Client: The target is bacterial small ribosomal subunit protein bS6: MKKYEIMYILNANIDEETRKQVMERLHGFILANGDKIVEVNEKDWGLRDLAYEINFQSKGYYVVLTVEAENDLGVKEFERQCRIDTQNVLREMTVAL

The starting antibody Fv, numbered sequentially along each chain, is: VH: QVQLVQSGGGVVQPGRSLKLSCLASGYGFDVPVINWVKQRPGRGLEWIGRIALKNGITHYNQDFKDRFTISRDKSKNTLYLQMNSLRPEDTAVYYCARETVSFLADWGQGTLVTVSS VL: DIQMTQSPSTLSASVGDRVTITCKASENIRSFLSWYQQKPGKAPKLLIYGASSLQTGVPSRFSGSGSGTDFTLTISSLQPDDFATYYCGQSDKDPWTFGQGTKVEVK

Predicted complex (target, then binder):
Amino acid sequence: MKKYEIMYILNANIDEETRKQVMERLHGFILANGDKIVEVNEKDWGLRDLAYEINFQSKGYYVVLTVEAENDLGVKEFERQCRIDTQNVLREMTVAL
Amino acid sequence: QVQLVQSGGGVVQPGRSLKLSCLASGYGFDVPVINWVKQRPGRGLEWIGRIALKNGITHYNQDFKDRFTISRDKSKNTLYLQMNSLRPEDTAVYYCARETVSFLADWGQGTLVTVSS
Amino acid sequence: DIQMTQSPSTLSASVGDRVTITCKASENIRSFLSWYQQKPGKAPKLLIYGASSLQTGVPSRFSGSGSGTDFTLTISSLQPDDFATYYCGQSDKDPWTFGQGTKVEVK
């Protein structure tokens, strides 16, 4: 069993309902691999400053996941989907723990 | 919001087979994981297993694995529960339910299966 | 398999009562515990997930607490709509398992 920490940053301008839908869709790619999301840590800093400007924005909505998995296939699919969803996802980082 | 519409139940004799359906509407191919749950009268809930709609990966409760098969038809956005060699103790209501972060958020209306001689 | 034991099996209560239902797991399930409400002829409805998180659309009189092996569902002031059967379920390990249910009925 391997553990991962995933931080991803959503567009700060997304309304709460759309943000929940985006989060559920993205998390679904991890769950579909049979992986377990142990924690979803949402920071209510949709207004938190970014370390540098992304897409002309200085703020983002941060989400940190802790994931348990037998392999990295779900985490890699999550990362790929984040890269495709340029409208909603500003950045994604994954660290093996 | 996702709606799960179930069908395919009925009365069958022991030893026969039955295939239950669970149609996911309100989402396209994005419904990620569906679970099947059995409820016998007065016996509570039993988890049968789950399937990821997108890729077909399944996980089973060992108690059901040898007689029950979970599958999907991605083109119809439909999940199936194939039940073989049915026994009287398989008489139950069967639910499909959408998994979100390891809990069952949206449930179908249930399908009654009656196995009687 | 992880055994889930609910107490009590049946509970008689009146509107306005504080109702407490407990759920014990046979092993540590961390906070992978959910509470479901079920009325006759209907599917279960998710109330609480992650031991203590309230599902969208669920009245705030419902609350959950606990971690590890001991969990509690509390209804702070019972309403007519709350007479139902309640199930806990663990999702830490396969196979997922459920408590036997607690029927909350009119006193």

Where do they meet?

Consultant: Mainly along the target's helix from Gln21 to Asn33 and the strand that follows, Lys36 to Val40. I mark antibody residues heavy or light; the others are the target's. All structures and effects of mutations here are inferred from computer predictions, not measured.

Client: With the starting design as the reference, what about heavy Val101→Tyr plus light Arg30→Tyr?

Consultant: Computed binding goes down sharply. Heavy Val101, in CDR-H3, rests against Ile37 and Val40, and light Arg30 forms a salt bridge with Glu68. The mutant cannot be placed reliably. Crowding or the lost charge pair could be responsible.

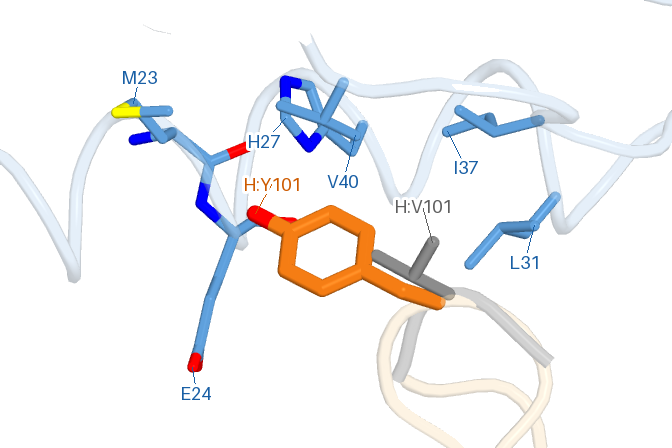
Heavy Val101→Tyr overlaid on the earlier pose near Ile37 and Val40, with the old side chain gray, the new one orange and target residues blue. Each close-up shows one of several predicted models, with close polar atoms joined by dashes; the discussion ignores those that don't recur across predictions.

Client: Heavy Val33→Ala?

Consultant: Computed binding goes far down, leaving no dependable pose. This CDR-H1 valine covers Leu31 and Ala32, and alanine is probably too short to bury that nonpolar patch.

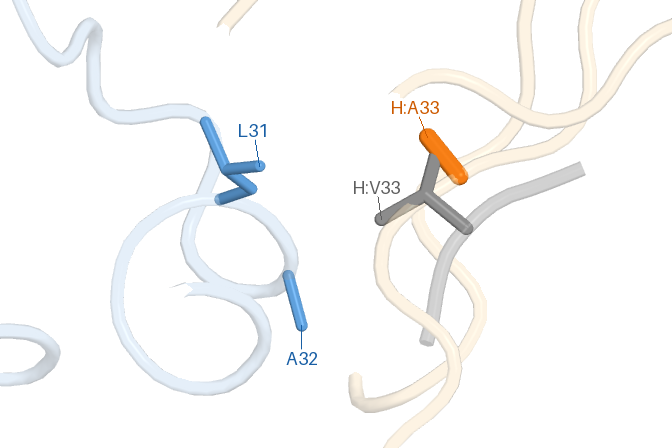
Heavy Val33→Ala beside Leu31 and Ala32.

Client: Heavy Thr100→Tyr with light Asp92→Asn?

Consultant: Computed binding goes down steeply. Heavy Thr100 lies against Glu24 and light Asp92 grazes Lys36, whereas the mutant's placement is uncertain. The ring may not fit, or the acid near the lysine may be missed.

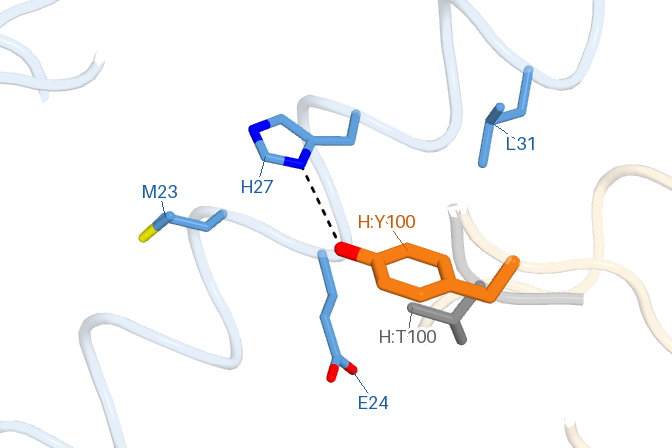
Heavy Thr100→Tyr near Glu24, His27 and Leu31.

Client: Heavy Val101→Thr?

Consultant: Computed binding holds level, so the reference stays. Threonine keeps the Ile37 contact but loses Val40. Its branched shape resembles valine's, which may be enough here.

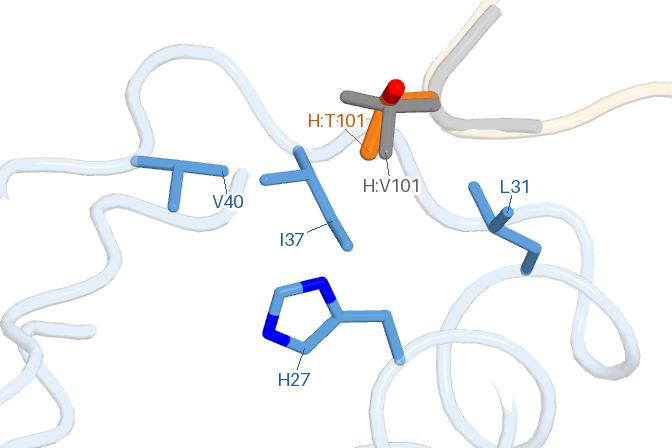
Heavy Val101→Thr beside Ile37 and Val40.

Client: Heavy Lys54→Phe with heavy Ser102→Tyr?

Consultant: Computed binding goes up greatly, and this becomes the reference. Heavy Lys54, in CDR-H2, touches Phe29 but puts a positive charge near Arg80. Phenylalanine removes that charge and meets both Phe29 and Glu77, while heavy Val31 gains contact with Arg25. Heavy Ser102 only brushes Lys36, and the tyrosine has no consistent partner. Relief of repulsion is plausible, though neither mutation is isolated.

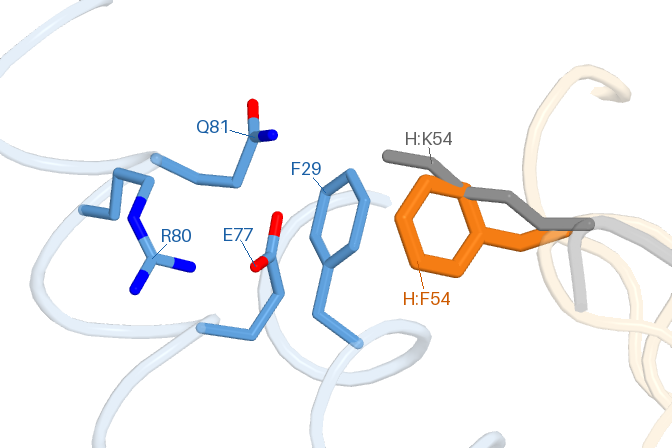
Heavy Lys54→Phe with Phe29, Glu77 and Arg80.

Client: Heavy Thr100→Glu?

Consultant: Computed binding goes down heavily. The threonine now just skims Leu31, and with glutamate no convincing complex emerges. An acid near Glu24 may be repelled, or space may be tight, which would also fit the tyrosine result.

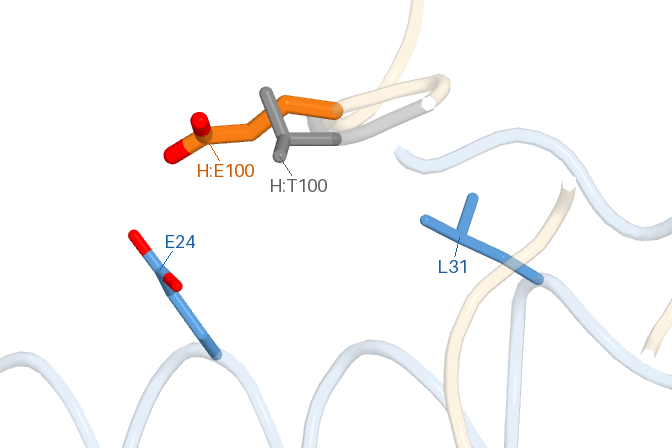
Heavy Thr100→Glu near Glu24 and Leu31.

Client: Heavy Tyr102→Gln?

Consultant: Computed binding goes up, and the reference takes glutamine. Where tyrosine makes no lasting contact, glutamine hydrogen-bonds to the backbone of Asp35 and Ile37 and leans on Lys36. Light Asp92 also gains a backbone hydrogen bond with Lys36. A flexible amide seems well suited to the exposed main chain here.

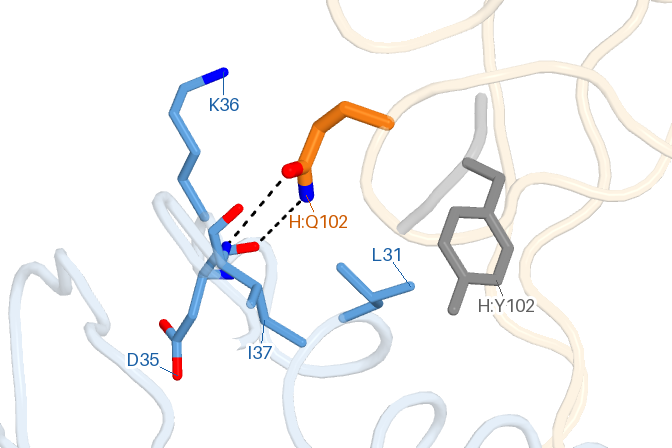
Heavy Tyr102→Gln with Asp35, Lys36 and Ile37, the old binder overlaid on the new pose.

Client: Heavy Tyr27→Asp with light Thr56→Asp?

Consultant: Computed binding is essentially unchanged, as is the reference. Heavy Tyr27 spans Gln21, Val22 and Arg25, while aspartate only grazes Gln21. Light 56 trades a hydrogen bond with Lys20 for a salt bridge. The effects may cancel, or both may be small.

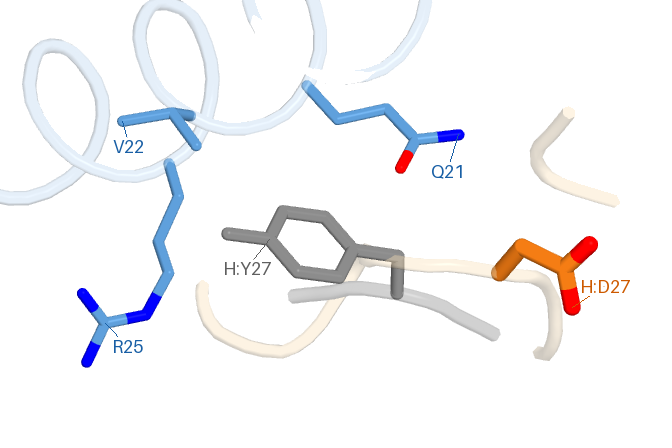
Heavy Tyr27→Asp near Gln21, Val22 and Arg25.

Client: Heavy Asn55→Ser?

Consultant: Down goes computed binding, by a wide margin. The asparagine sits against Ala32 and hydrogen-bonds to its backbone at the helix end. The mutant has no trustworthy pose, perhaps because serine cannot reach that far.

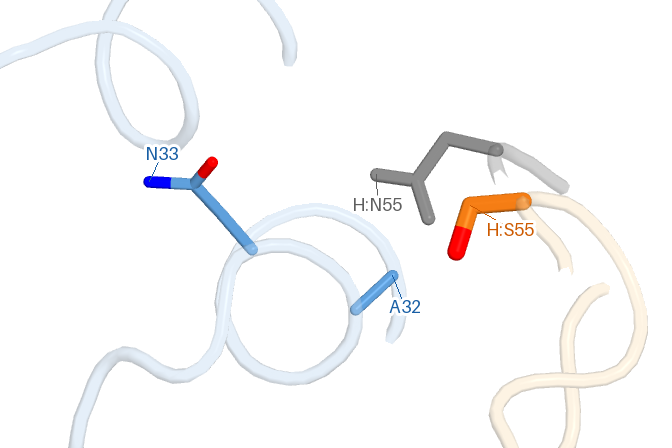
Heavy Asn55→Ser beside Ala32 and Asn33.

Client: Heavy Pro32→Phe?

Consultant: Computed binding goes up, making this the reference. Neither residue touches the target consistently, so contacts don't explain it. Replacing proline might let CDR-H1 settle differently.

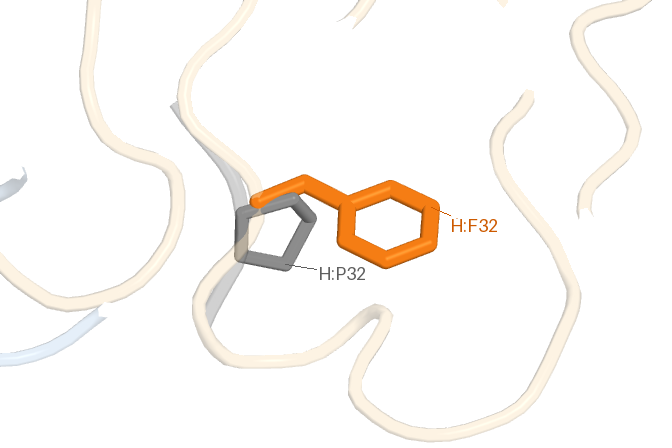
Heavy Pro32→Phe, with no target residue close enough to draw.

Client: Heavy Asp30→Tyr with heavy Leu53→Arg?

Consultant: Computed binding goes a long way down. Heavy Asp30's salt bridge with Arg25 disappears, and tyrosine offers nothing in its place. Heavy 53 has no regular target contact either way. The lost bridge is the likelier cause, but the arginine may contribute.

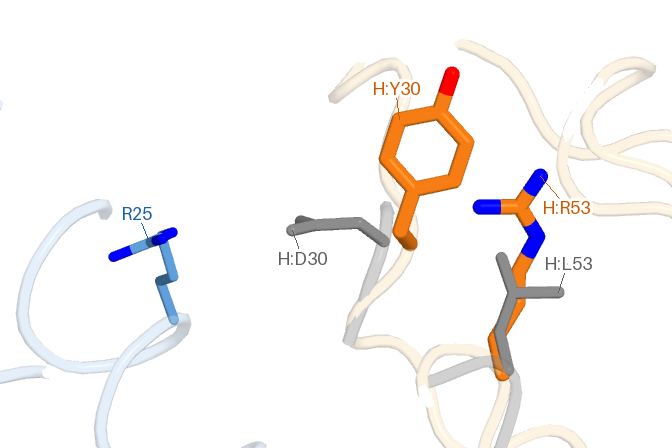
Heavy Asp30→Tyr and heavy Leu53→Arg, with the target's Arg25.

Client: Heavy Ala52→Leu?

Consultant: Computed binding goes down drastically, and the pose becomes unreliable. The alanine fits against Ala32, probably leaving no room for leucine.

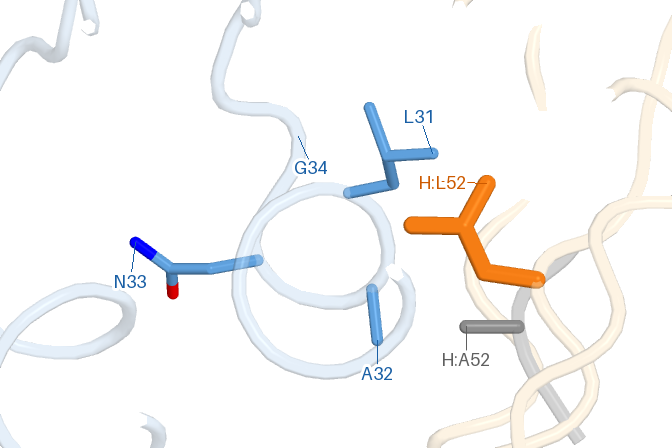
Heavy Ala52→Leu near Leu31, Ala32 and Asn33.

Client: Heavy Ile57→Phe with light Phe32→Val?

Consultant: Computed binding goes down. Heavy 57 moves from brushing Ala32 and Asn33 to resting on Asn33, but light 32 loses Lys36 and Val38. Light Ser91's backbone hydrogen bond with Lys36 also goes, although light Arg30 picks up Val38. The losses along the strand seem to outweigh the gains.

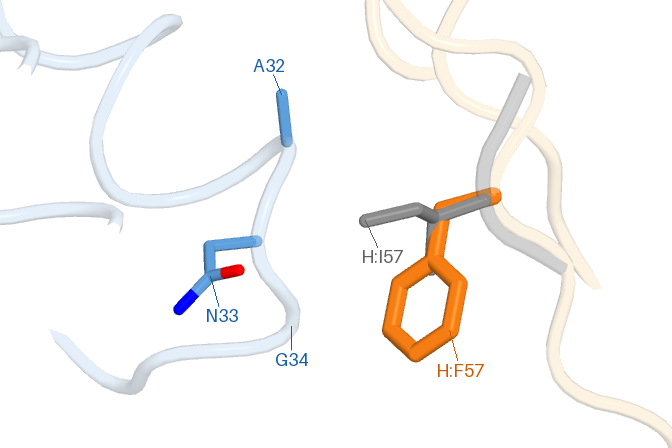
Heavy Ile57→Phe beside Ala32, Asn33 and Gly34.

Client: Heavy Phe54→Asn?

Consultant: Computed binding stays about the same, and the reference keeps phenylalanine. The ring meets Phe29, Ala32 and Glu77; asparagine only skims the first two, and heavy Asn55 loses its packing against Ala32. The ring therefore seems dispensable, and shedding lysine's charge may matter more.

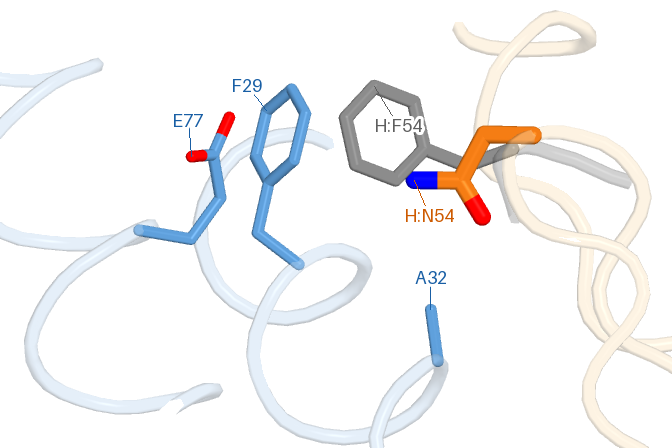
Heavy Phe54→Asn with Phe29, Ala32 and Glu77.

Client: Heavy Gly28→Glu?

Consultant: Computed binding goes down. Glycine hardly reaches Arg25, whereas glutamate lies against it and forms a salt bridge. However, heavy Tyr27 loses its contact with that arginine. The new side chain may displace a neighbour or strain a loop that favors glycine.

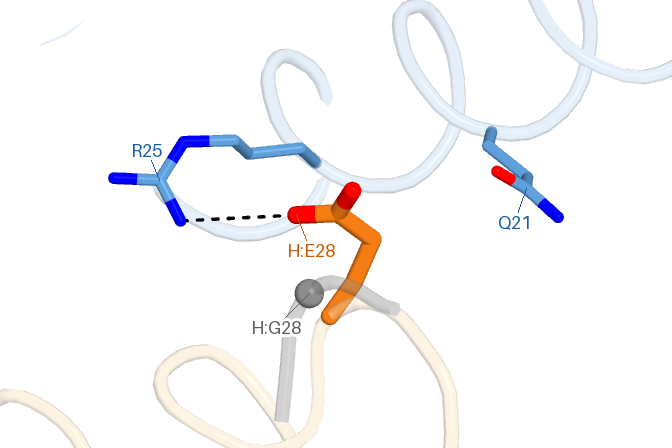
Heavy Gly28→Glu near Gln21 and Arg25.

Client: Heavy Phe54→Met with light Arg30→Met?

Consultant: With this pair, computed binding goes down. Heavy Met54 keeps only Phe29, and light Met30 gives up the Glu68 salt bridge for a glancing touch on Lys36. Heavy Asn55's packing against Ala32 and light Ser91's bond with Lys36 vanish, though light Asp92 gains a salt bridge with Lys36. Since heavy 54 tolerates asparagine, losing light Arg30 is the stronger suspect.

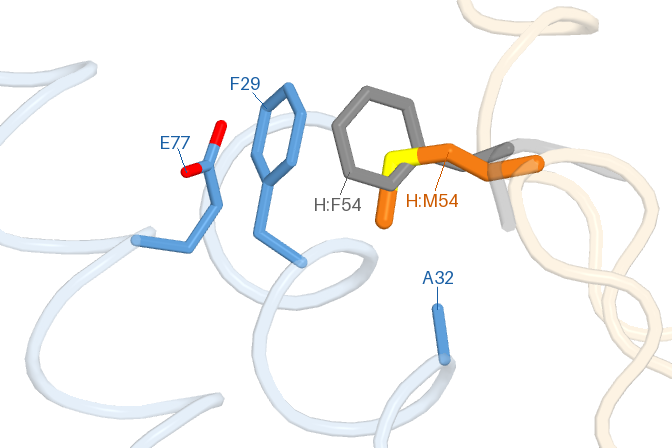
Heavy Phe54→Met with Phe29, Ala32 and Glu77.

Client: Which design is best overall?

Consultant: The one carrying heavy Pro32→Phe, Lys54→Phe and Ser102→Gln. Its computed binding is far above the start's, and its interface is confidently modelled: VH: QVQLVQSGGGVVQPGRSLKLSCLASGYGFDVFVINWVKQRPGRGLEWIGRIALFNGITHYNQDFKDRFTISRDKSKNTLYLQMNSLRPEDTAVYYCARETVQFLADWGQGTLVTVSS VL: DIQMTQSPSTLSASVGDRVTITCKASENIRSFLSWYQQKPGKAPKLLIYGASSLQTGVPSRFSGSGSGTDFTLTISSLQPDDFATYYCGQSDKDPWTFGQGTKVEVK

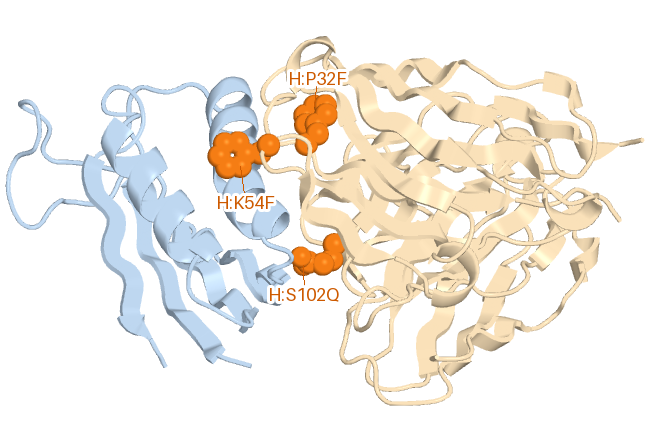
The final complex, target pale blue and binder pale orange, with side chains that differ from the start as orange spheres.

Client: So what does this target want from a binder?

Consultant: Along the helix, the predictions favor a close fit around Leu31 and Ala32: valine at heavy 33, a small alanine at heavy 52, and asparagine at heavy 55 to reach the backbone. Heavy 54 accepts phenylalanine or asparagine, both uncharged. Phenylalanine at heavy 32 helps, apparently indirectly.

Along the strand, they favor a compact branched residue at heavy 101, glutamine at heavy 102 for backbone hydrogen bonding, and probably an aromatic at light 32. The charge pairs of heavy Asp30 with Arg25 and light Arg30 with Glu68 look worth keeping, though each changes only alongside another mutation. Heavy Arg98 also pairs with Glu24 but is untested.

They argue against shortening heavy 33 or 55, enlarging heavy 52, placing glutamate at heavy 28 or 100, and probably putting a positive charge near Arg80.